# Residue replacements in a minibinder against a Paenibacillus DNA methyltransferase

The target is a class I SAM-dependent DNA methyltransferase from Paenibacillus, or possibly one domain of it, and the binder is an 88-residue miniprotein. All structures and binding outcomes described here are computed predictions, not measurements.

Target sequence: MIRKYYMRRVYKAFNSWAPQYENEVVPKLIKRGYSYPELAELITNTLELREGRTAIELGVGTGVLGKEVRNRSNASLIGVDISREMLNIAAQKNVYDYLINSSAEEIHLDGQCVDAIFSAFMFHSVYNQKQALCEIGRLLSKKGKAVIVDLFPSDRSSAIQKLFRGYFHSIKYEYGAPANYKSIENVHKMLERSGFSILDHGQLGEDKNYIHYYFLIERGD

Starting binder sequence: MKKRKAVEFEIEVDIDDKRHRFRIRIPPGGQTLIMLDPGHVVEVDVDDDSIEISVFRIENGKDTLLATFRFPPKDVDKDTIKLTFEEK

Backbone model:
Amino acid sequence: MIRKYYMRRVYKAFNSWAPQYENEVVPKLIKRGYSYPELAELITNTLELREGRTAIELGVGTGVLGKEVRNRSNASLIGVDISREMLNIAAQKNVYDYLINSSAEEIHLDGQCVDAIFSAFMFHSVYNQKQALCEIGRLLSKKGKAVIVDLFPSDRSSAIQKLFRGYFHSIKYEYGAPANYKSIENVHKMLERSGFSILDHGQLGEDKNYIHYYFLIERGD
Amino acid sequence: MKKRKAVEFEIEVDIDDKRHRFRIRIPPGGQTLIMLDPGHVVEVDVDDDSIEISVFRIENGKDTLLATFRFPPKDVDKDTIKLTFEEK
């Protein structure tokens, strides 16, 4: 799929989703056995977010996670999302120092400008996932860390069934946004090939179709 | 064909005594949009000959242009641009 067409579909889907986003995503985590407060606790602790540090949240959506992180930390927060409608809602939470409307593949900030980056449920929607990881590496300071949280297909299905599951999940639950779901193993390899050390990883929750999983990574150098 | 070098600069925007500060790195032909708060957006548009900074007020989901500023890239690279606004 050509990037221009992919991105147009992403814009349309997430802008359409924005008015209902929080009402849909908060209960979903509870059904999988965890919550946004618990996720924010994990992120705040593993990234050591505190006063004097700066973090970027990639794929902020309406700011649900950013608000919970702000409740636990005085770190400076920069938010990034491709959807202007999501950002309009996120800005009203008043928890970000500022918000940037861009893809994760090209963020117009200086290199090595932040101590931490976190992202939840965005990576599978990124067109060029390797480029987004390159951008994360560029933005992190030398000892900077990132947490990537996402959905990964469970291994009970054939490759064809996993493709159809991702397509139908998007139509049913993500307003038709295109996606590229990879296995946990493939993302693990992609992170290492992109120059990151994986410091920790683990399961957060699951349903019959997906495992909710996180990676804690550090910029290699 | 021209070579294209990213411009790096700081923008400080003061709106009714509220100060917003951020650093930008953006290549020629690049555009970025930054929300300062629920009511204000800055758009930075970089071209070979100019950096255009437009400040908008957000009202009922619509952007209303407050001001546009233009600078030669060489005059602002590695520097700070300070913008001050008063709204009624």
């Amino acid at each position: 799929m050509i990037r221009k067409y992919y991105m147009r579909r992403v814009y349309k889907a997430f802008n359409s989703w924005a008015p209902q986003y929080e009402n849909e995503v908060v209960p979903k985590l509870i059904k999988r056995g965890y919550s946004y407060p618990e996720l924010a606790e994990l992120i705040t602790n593993t990234l050591e977010l505190r006063e004097g540090r700066t973090a970027i949240e990639l794929g902020v959506g309406t700011g649900v996670l950013g608000k919970e992180v702000r409740n636990r930390s005085n770190a400076s927060l920069i938010g990034v999302d491709i959807s202007r409608e999501m950002l309009n809602i996120a800005a009203q939470k008043n928890v970000y120092d500022y918000l940037i409307n861009s893809s994760a593949e090209e963020i117009h900030l200086d290199g090595q400008c932040v101590d931490a980056i976190f992202s939840a449920f965005m990576f599978h929607s990124v067109y060029n996932q390797k480029q987004a990881l390159c951008e994360i590496g560029r933005l992190l300071s030398k000892k900077g860390k990132a947490v990537i949280v996402d959905l990964f297909p469970s291994d009970r299905s054939s490759a064809i069934q996993k493709l159809f599951r991702g397509y139908f999940h998007s139509i049913k639950y993500e307003y038709g946004a295109p996606a590229n779901y990879k296995s946990i193993e493939n993302v693990h390899k992609m992170l290492e090939r992109s120059g990151f050390s994986i410091l920790d990883h683990g399961q957060l929750g699951e349903d019959k179709n997906y495992i909710h999983y996180y990676f804690l990574i550090e910029r290699g150098d | 064909m021209k070579k294209r070098k990213a411009v790096e600069f700081e923008i400080e925007v003061d709106i009714d005594d509220k100060r917003h500060r951020f650093r930008i790195r953006i290549p020629p032909g690049g555009q970025t949009l930054i929300m300062l708060d629920p009511g204000h957006v800055v758009e930075v548009d970089v071209d070979d000959d100019s950096i255009e900074i437009s400040v908008f007020r957000i009202e009922n989901g619509k952007d209303t242009l407050l001001a546009t500023f233009r600078f030669p890239p060489k005059d602002v690279d590695k520097d700070t641009i300070k913008l001050t606004f008063e709204e009624k």

The target site comprises a strand from Tyr98 to Asn101, a helical face bearing Arg84, Leu87, Asn88, Ala91 and Gln92, and loop residues including Glu106, His108, Leu109 and Asp110. The binder's third strand pairs with the target strand, while its second runs past the loop. Each round modifies the best design so far, called the reference, and is compared with it.

## Arg25→Ala/Ala67→Glu/Phe85→Val

For the binder carrying Arg25→Ala/Ala67→Glu/Phe85→Val, predicted association is favored over the starting design, and this variant becomes the reference. Of these positions, only 25, on the second strand, meets the target. Alanine keeps the backbone hydrogen bond to target His108 and the contact with Leu109 and Asp110, while removing a positive charge near target Arg138. Relief of that repulsion is a plausible cause, although the replacements are not tested separately.

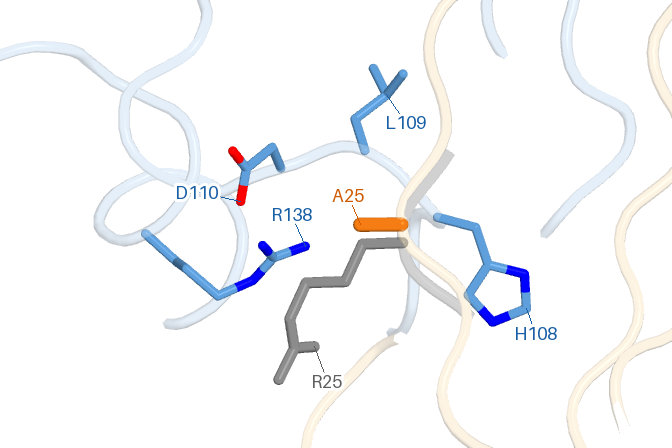
Binder Arg25→Ala beside target His108, Leu109, Asp110 and Arg138, with the old side chain gray, the new one orange and target residues blue. Throughout, dashed lines are the polar contacts of just the one model drawn; the text goes by what most predictions agree on, which may be fewer bonds.

## Met35→Ile

Predicted binding with Met35→Ile improves, and the replacement is carried forward. On the third strand, methionine reaches across target Arg84, Leu87, Asn88, Ala91 and Leu99. Isoleucine rests against Leu87 alone and retains the backbone hydrogen bond to Leu99. Since contact shrinks, the benefit may come from a less flexible, β-branched residue that suits a strand while still offering a hydrophobic surface.

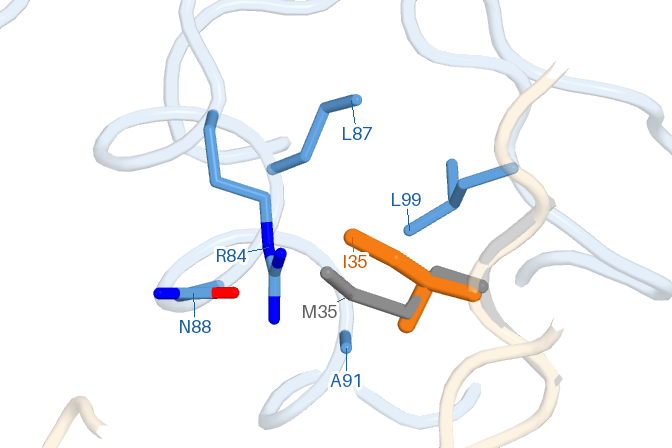
Binder Met35→Ile with target Arg84, Leu87, Asn88, Ala91 and Leu99.

## Ile35→Gly

Carrying Ile35→Gly, the binder is expected to attach far less firmly, and the reference stands. No reliable bound arrangement emerges. Glycine has no side chain to cover target Leu87 and makes the backbone more flexible, which probably undermines the pairing with Leu99 as well.

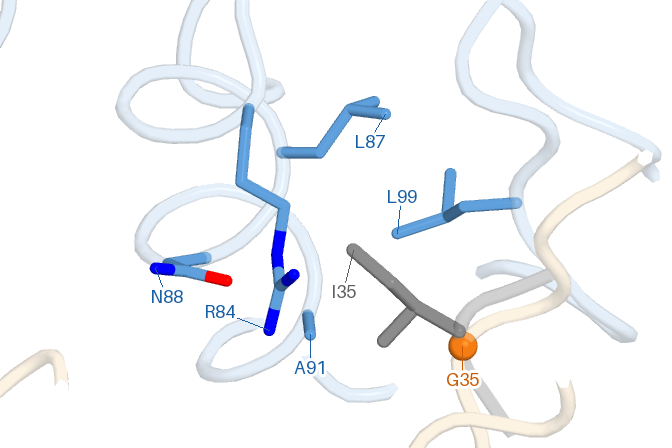
Binder Ile35→Gly, laid onto the earlier pose, with target Arg84, Leu87, Asn88, Ala91 and Leu99.

## Ile24→Leu

As a result of Ile24→Leu, predicted affinity is essentially neither gained nor lost, and isoleucine stays. This second-strand residue grazes target His108, and leucine adds only glancing contact with Leu109 and Asp110. Binder Arg23 trades a backbone hydrogen bond to target Tyr98 for a salt bridge with Asp110, to no evident net effect.

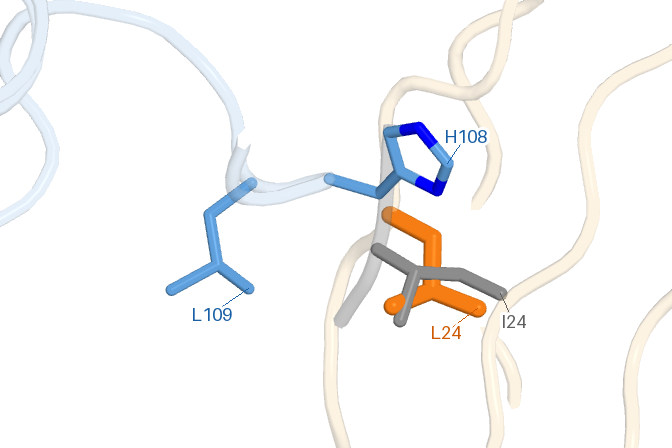
Binder Ile24→Leu near target His108 and Leu109.

## Lys3→Asn

With Lys3→Asn, modelled association is on par with the reference, which is retained. In these structures, neither residue at this binder loop position makes lasting contact with the target.

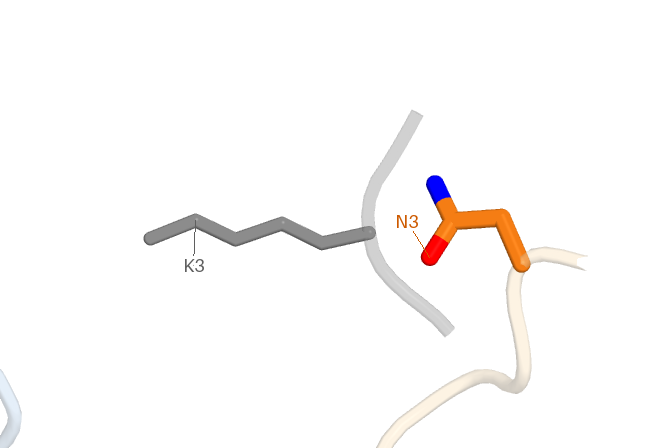
Binder Lys3→Asn, with the old binder laid onto the new pose and no target residue close enough to draw.

## Ile26→Met/Leu33→Phe

Computed binding with Ile26→Met/Leu33→Phe holds, and neither is adopted. Methionine lies against target His108 as isoleucine does. Phenylalanine gives up leucine's packing against target Arg84 and Asn101 but preserves the backbone hydrogen bond to Asn101. Binder Ile34 gains contact with target Ile100, while hydrogen bonds from binder Arg23 to Tyr98, and from Gln31 and Thr32 to His108, disappear. These bonds seem dispensable, or their loss is offset.

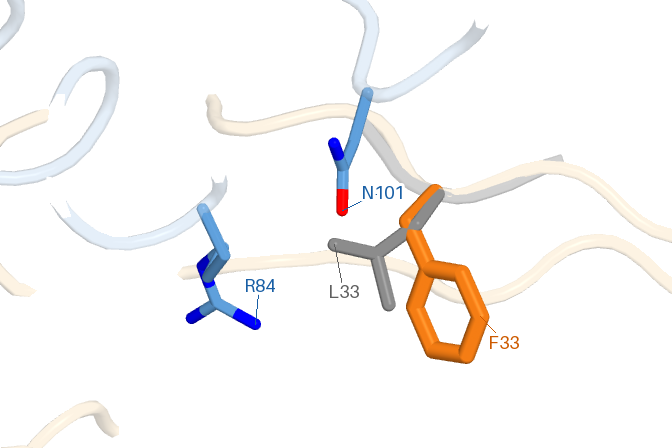
Binder Leu33→Phe beside target Arg84 and Asn101.

## Pro27→Gln/Pro38→Ser/Asp63→Glu

Carrying Pro27→Gln/Pro38→Ser/Asp63→Glu, the binder is predicted to attach much less firmly, and the set is discarded. No dependable complex is obtained. In the reference, Pro27 skims target Glu106 and His108, Pro38 sits against Ala91 and Gln92, and Asp63 forms a salt bridge with Arg84. Removing the prolines may loosen their loops, and glutamate may misplace the charge, but these effects cannot be separated.

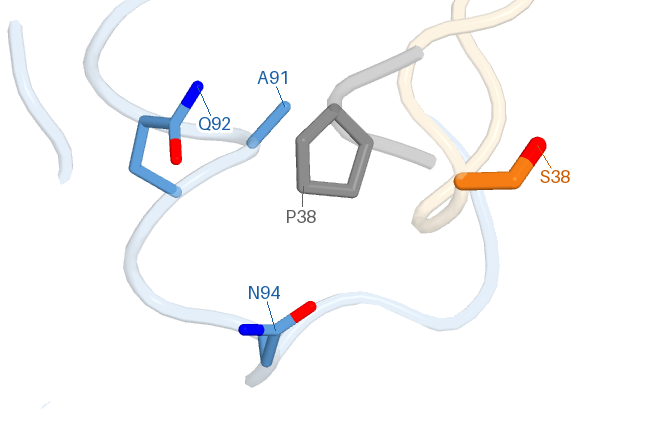
Binder Pro38→Ser, laid onto the earlier pose, with target Ala91, Gln92 and Asn94.

## Phe22→Met/Gln31→Ser/Thr32→Val

Phe22→Met/Gln31→Ser/Thr32→Val leaves predicted affinity about where it was, so the reference continues. Methionine takes over the packing against target Tyr98, and serine keeps the backbone hydrogen bond to His108. Valine still touches His108 but lacks the hydroxyl that bonds to it. Binder Glu8, Arg23 and Ala25 also lose contacts, and Ala25 gains a backbone bond to His108. Similar nonpolar surfaces appear sufficient at positions 22 and 32.

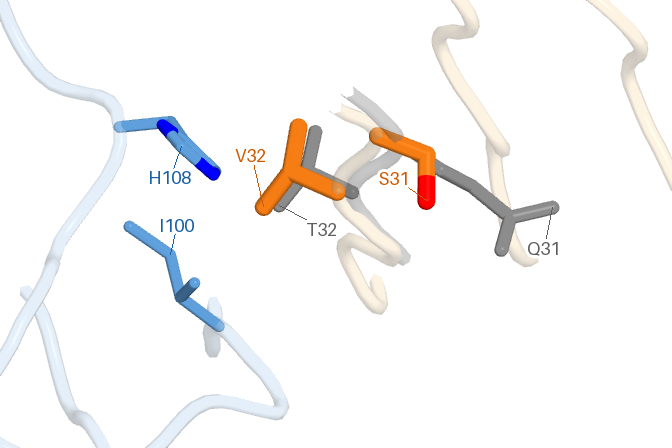
Binder Thr32→Val and Gln31→Ser near target Ile100 and His108.

## Ala25→Leu/Asp63→Lys

For the binder carrying Ala25→Leu/Asp63→Lys, predicted association is strongly disfavored, and the pair is dropped. The complex cannot be modelled with confidence. Lysine puts a positive charge where aspartate pairs with target Arg84, likely turning attraction into repulsion. Leucine might also fit poorly against target Leu109 and Asp110, although the starting design accommodates a long arginine there.

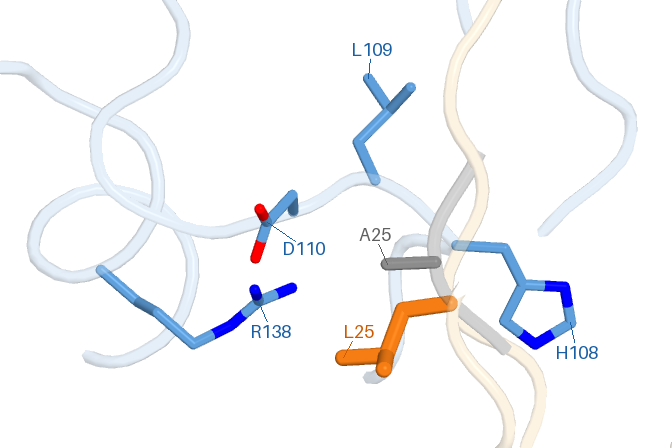
Binder Ala25→Leu with target His108, Leu109, Asp110 and Arg138.

## Leu33→Thr

Modelled binding with Leu33→Thr holds, and leucine remains. Threonine loses contact with target Arg84 but still touches Asn101 and bonds to its backbone. Together with the phenylalanine variant, this suggests that position 33 contributes mainly through its main chain.

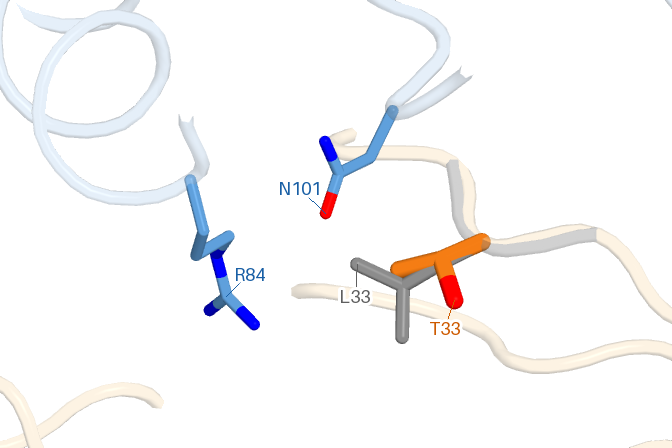
Binder Leu33→Thr beside target Arg84 and Asn101.

## Ile34→Met/Asp63→Glu

Carrying Ile34→Met/Asp63→Glu, the binder is expected to attach far less firmly, and the reference is kept. The contacts do not readily explain this. Methionine keeps target Tyr98 and adds Ile100, and glutamate still bridges to Arg84. Binder Glu8, Arg23 and Thr32 lose interactions, but the same losses are tolerated in an earlier round. Asp63→Glu is common to both this variant and the unfavorable proline variant, which casts suspicion on it without isolating it.

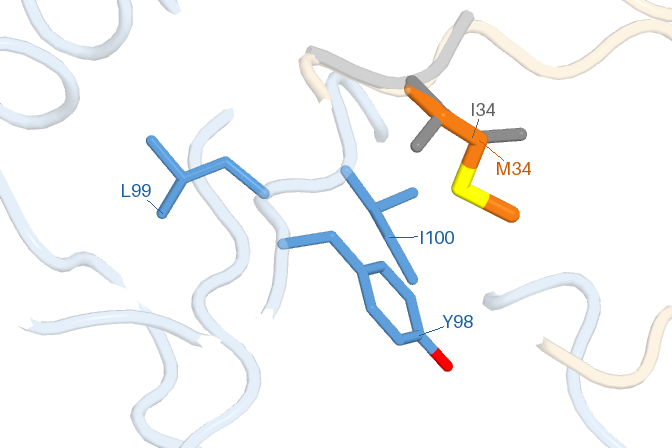
Binder Ile34→Met against target Tyr98, Leu99 and Ile100.

## Gly30→Ser/Glu43→Arg

As a result of Gly30→Ser/Glu43→Arg, predicted affinity is gained, and this variant becomes the reference. Serine, on the third strand, comes lightly into contact with target Glu106 and His108, whereas position 43 stays clear of the target. Binder Lys3 gains a salt bridge with Glu106, while Arg23 and Gln31 lose their backbone hydrogen bonds. Serine may steady the strand, and a more positive binder may suit the acidic target loop, but neither replacement can be credited alone.

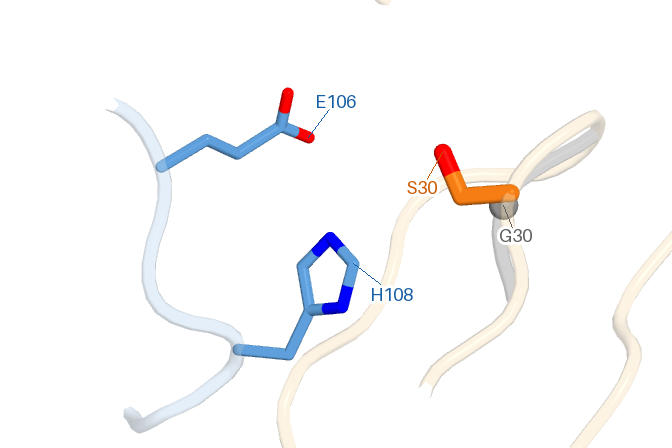
Binder Gly30→Ser near target Glu106 and His108.

## Met1→Tyr/Thr32→Gln

With Met1→Tyr/Thr32→Gln, computed association is on par with the new reference, and neither is kept. Position 1 does not engage the target. Where threonine simply rests against target His108, glutamine hydrogen-bonds to it and to the Asn101 backbone, and touches Ile100. Binder Arg23 also bridges to target Asp110. The added polar contacts may only repay the cost of displacing water.

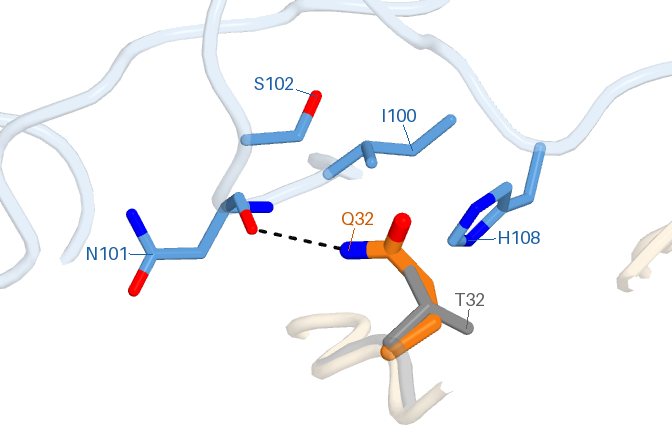
Binder Thr32→Gln with target Ile100, Asn101, Ser102 and His108.

## Gln31→Ser

Predicted binding with Gln31→Ser holds, and glutamine stays. Both residues only brush target His108. The salt bridge from binder Lys3 to target Glu106 disappears without evident cost, so it is unlikely to explain the earlier gain on its own.

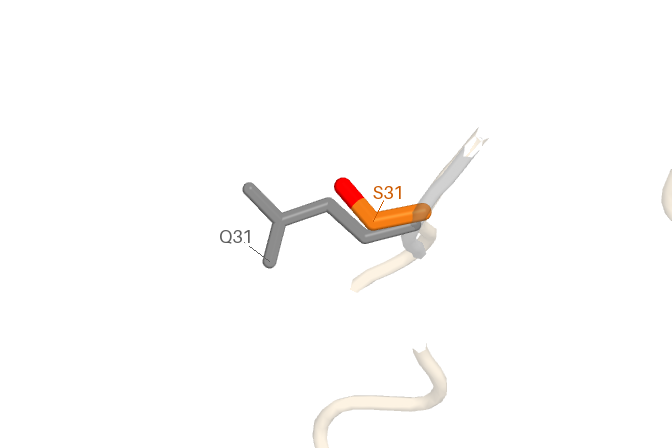
Binder Gln31→Ser, with no target residue close enough to draw.

## Arg23→Trp/Ser30→Leu/Ile35→Val

Carrying Arg23→Trp/Ser30→Leu/Ile35→Val, the binder is predicted to attach much less firmly, and all three are rejected. No credible placement on the target is found. Tryptophan and leucine bring hydrophobic bulk to positions that only skirt target His108 and its surroundings, while valine shortens the side chain that reaches Leu87. Any of these could contribute.

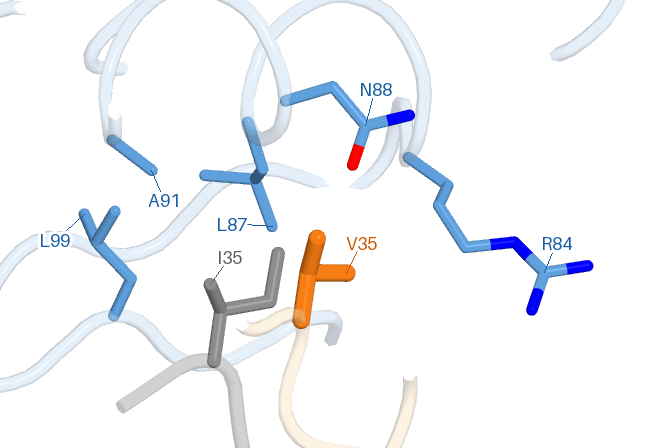
Binder Ile35→Val with target Arg84, Leu87, Asn88, Ala91 and Leu99.

## Met1→Tyr

With Met1→Tyr alone, expected affinity is neither appreciably gained nor lost, and methionine is retained. The binder's amino terminus forms no persistent contact with either side chain.

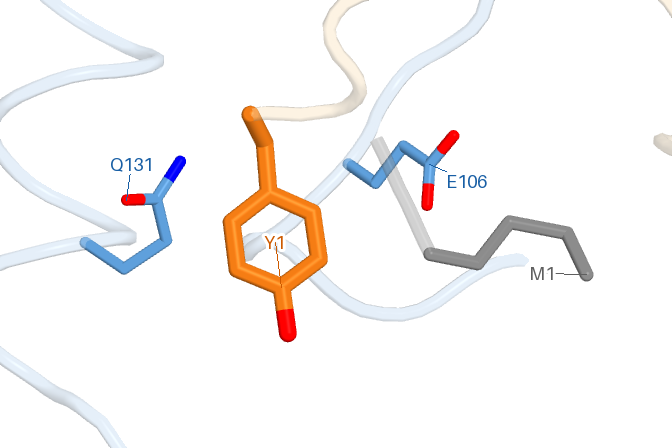
Binder Met1→Tyr, with the old binder laid onto the new pose, near target Glu106 and Gln131.

## Glu8→Val/Pro38→Leu

For the binder carrying Glu8→Val/Pro38→Leu, predicted association is disfavored, and the reference stands. Valine, on the first strand, removes a negative charge near target Asp110 and lies against that residue, which would ordinarily seem helpful. Leucine, however, abandons proline's contact with target Ala91 and Gln92. Binder Arg23 and Gln31 gain polar contacts, and Lys3 loses its salt bridge. Loss of the proline is the likelier cause, though it is not tested alone.

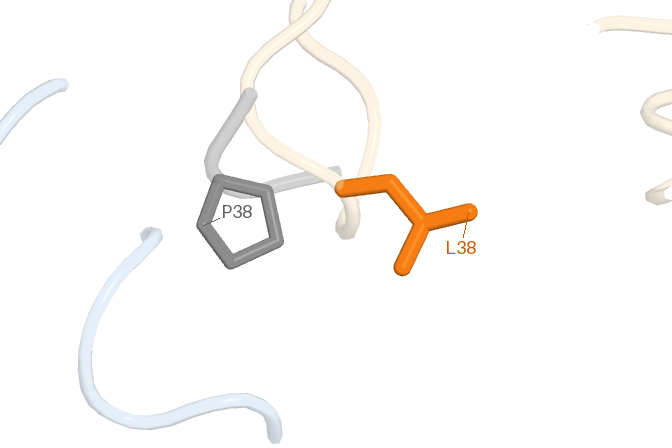
Binder Pro38→Leu, with the old binder laid onto the new pose and no target residue close enough to draw.

## The resulting design and the preferences of the site

The best design overall carries Arg25→Ala/Gly30→Ser/Met35→Ile/Glu43→Arg/Ala67→Glu/Phe85→Val. It is predicted to bind far better than the starting design, with a confidently modelled interface.

Final binder sequence: MKKRKAVEFEIEVDIDDKRHRFRIAIPPGSQTLIILDPGHVVRVDVDDDSIEISVFRIENGKDTLLETFRFPPKDVDKDTIKLTVEEK

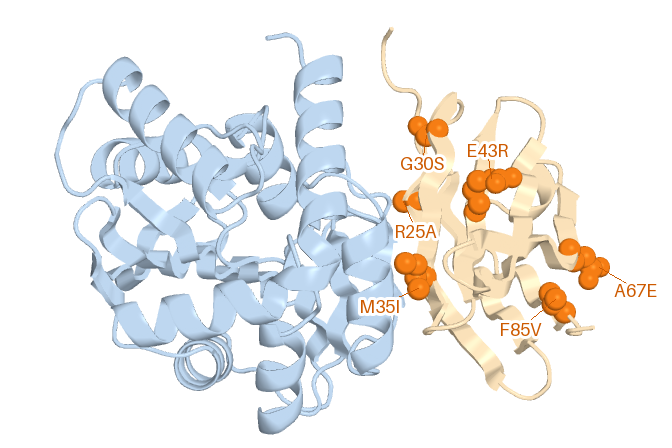
The whole final complex, with the target pale blue, the binder pale orange and side chains that differ from the start as orange spheres.

The predictions favor a binder that pairs its backbone with the target, from positions 33 and 35 to Asn101 and Leu99, and from position 25 to His108. The clearest side-chain preference is at 35, where hydrophobic, β-branched isoleucine against target Leu87 outperforms methionine and glycine is strongly disfavored. Nonpolar residues at binder positions 22 and 34 cover target Tyr98, while positions 24, 26 and 31 to 33 tolerate the alternatives tried, and extra hydrogen bonds from 32 bring no evident benefit.

On evidence from combined replacements, the predictions also favor a small, uncharged residue at 25 near target Arg138, serine at 30 together with arginine at 43, proline at 38 against target Ala91 and Gln92, and aspartate at 63 opposite target Arg84. Every variant that alters binder Pro38 or Asp63 fares worse, so replacing them is best avoided, as is adding hydrophobic bulk at 23 and 30 while shortening 35.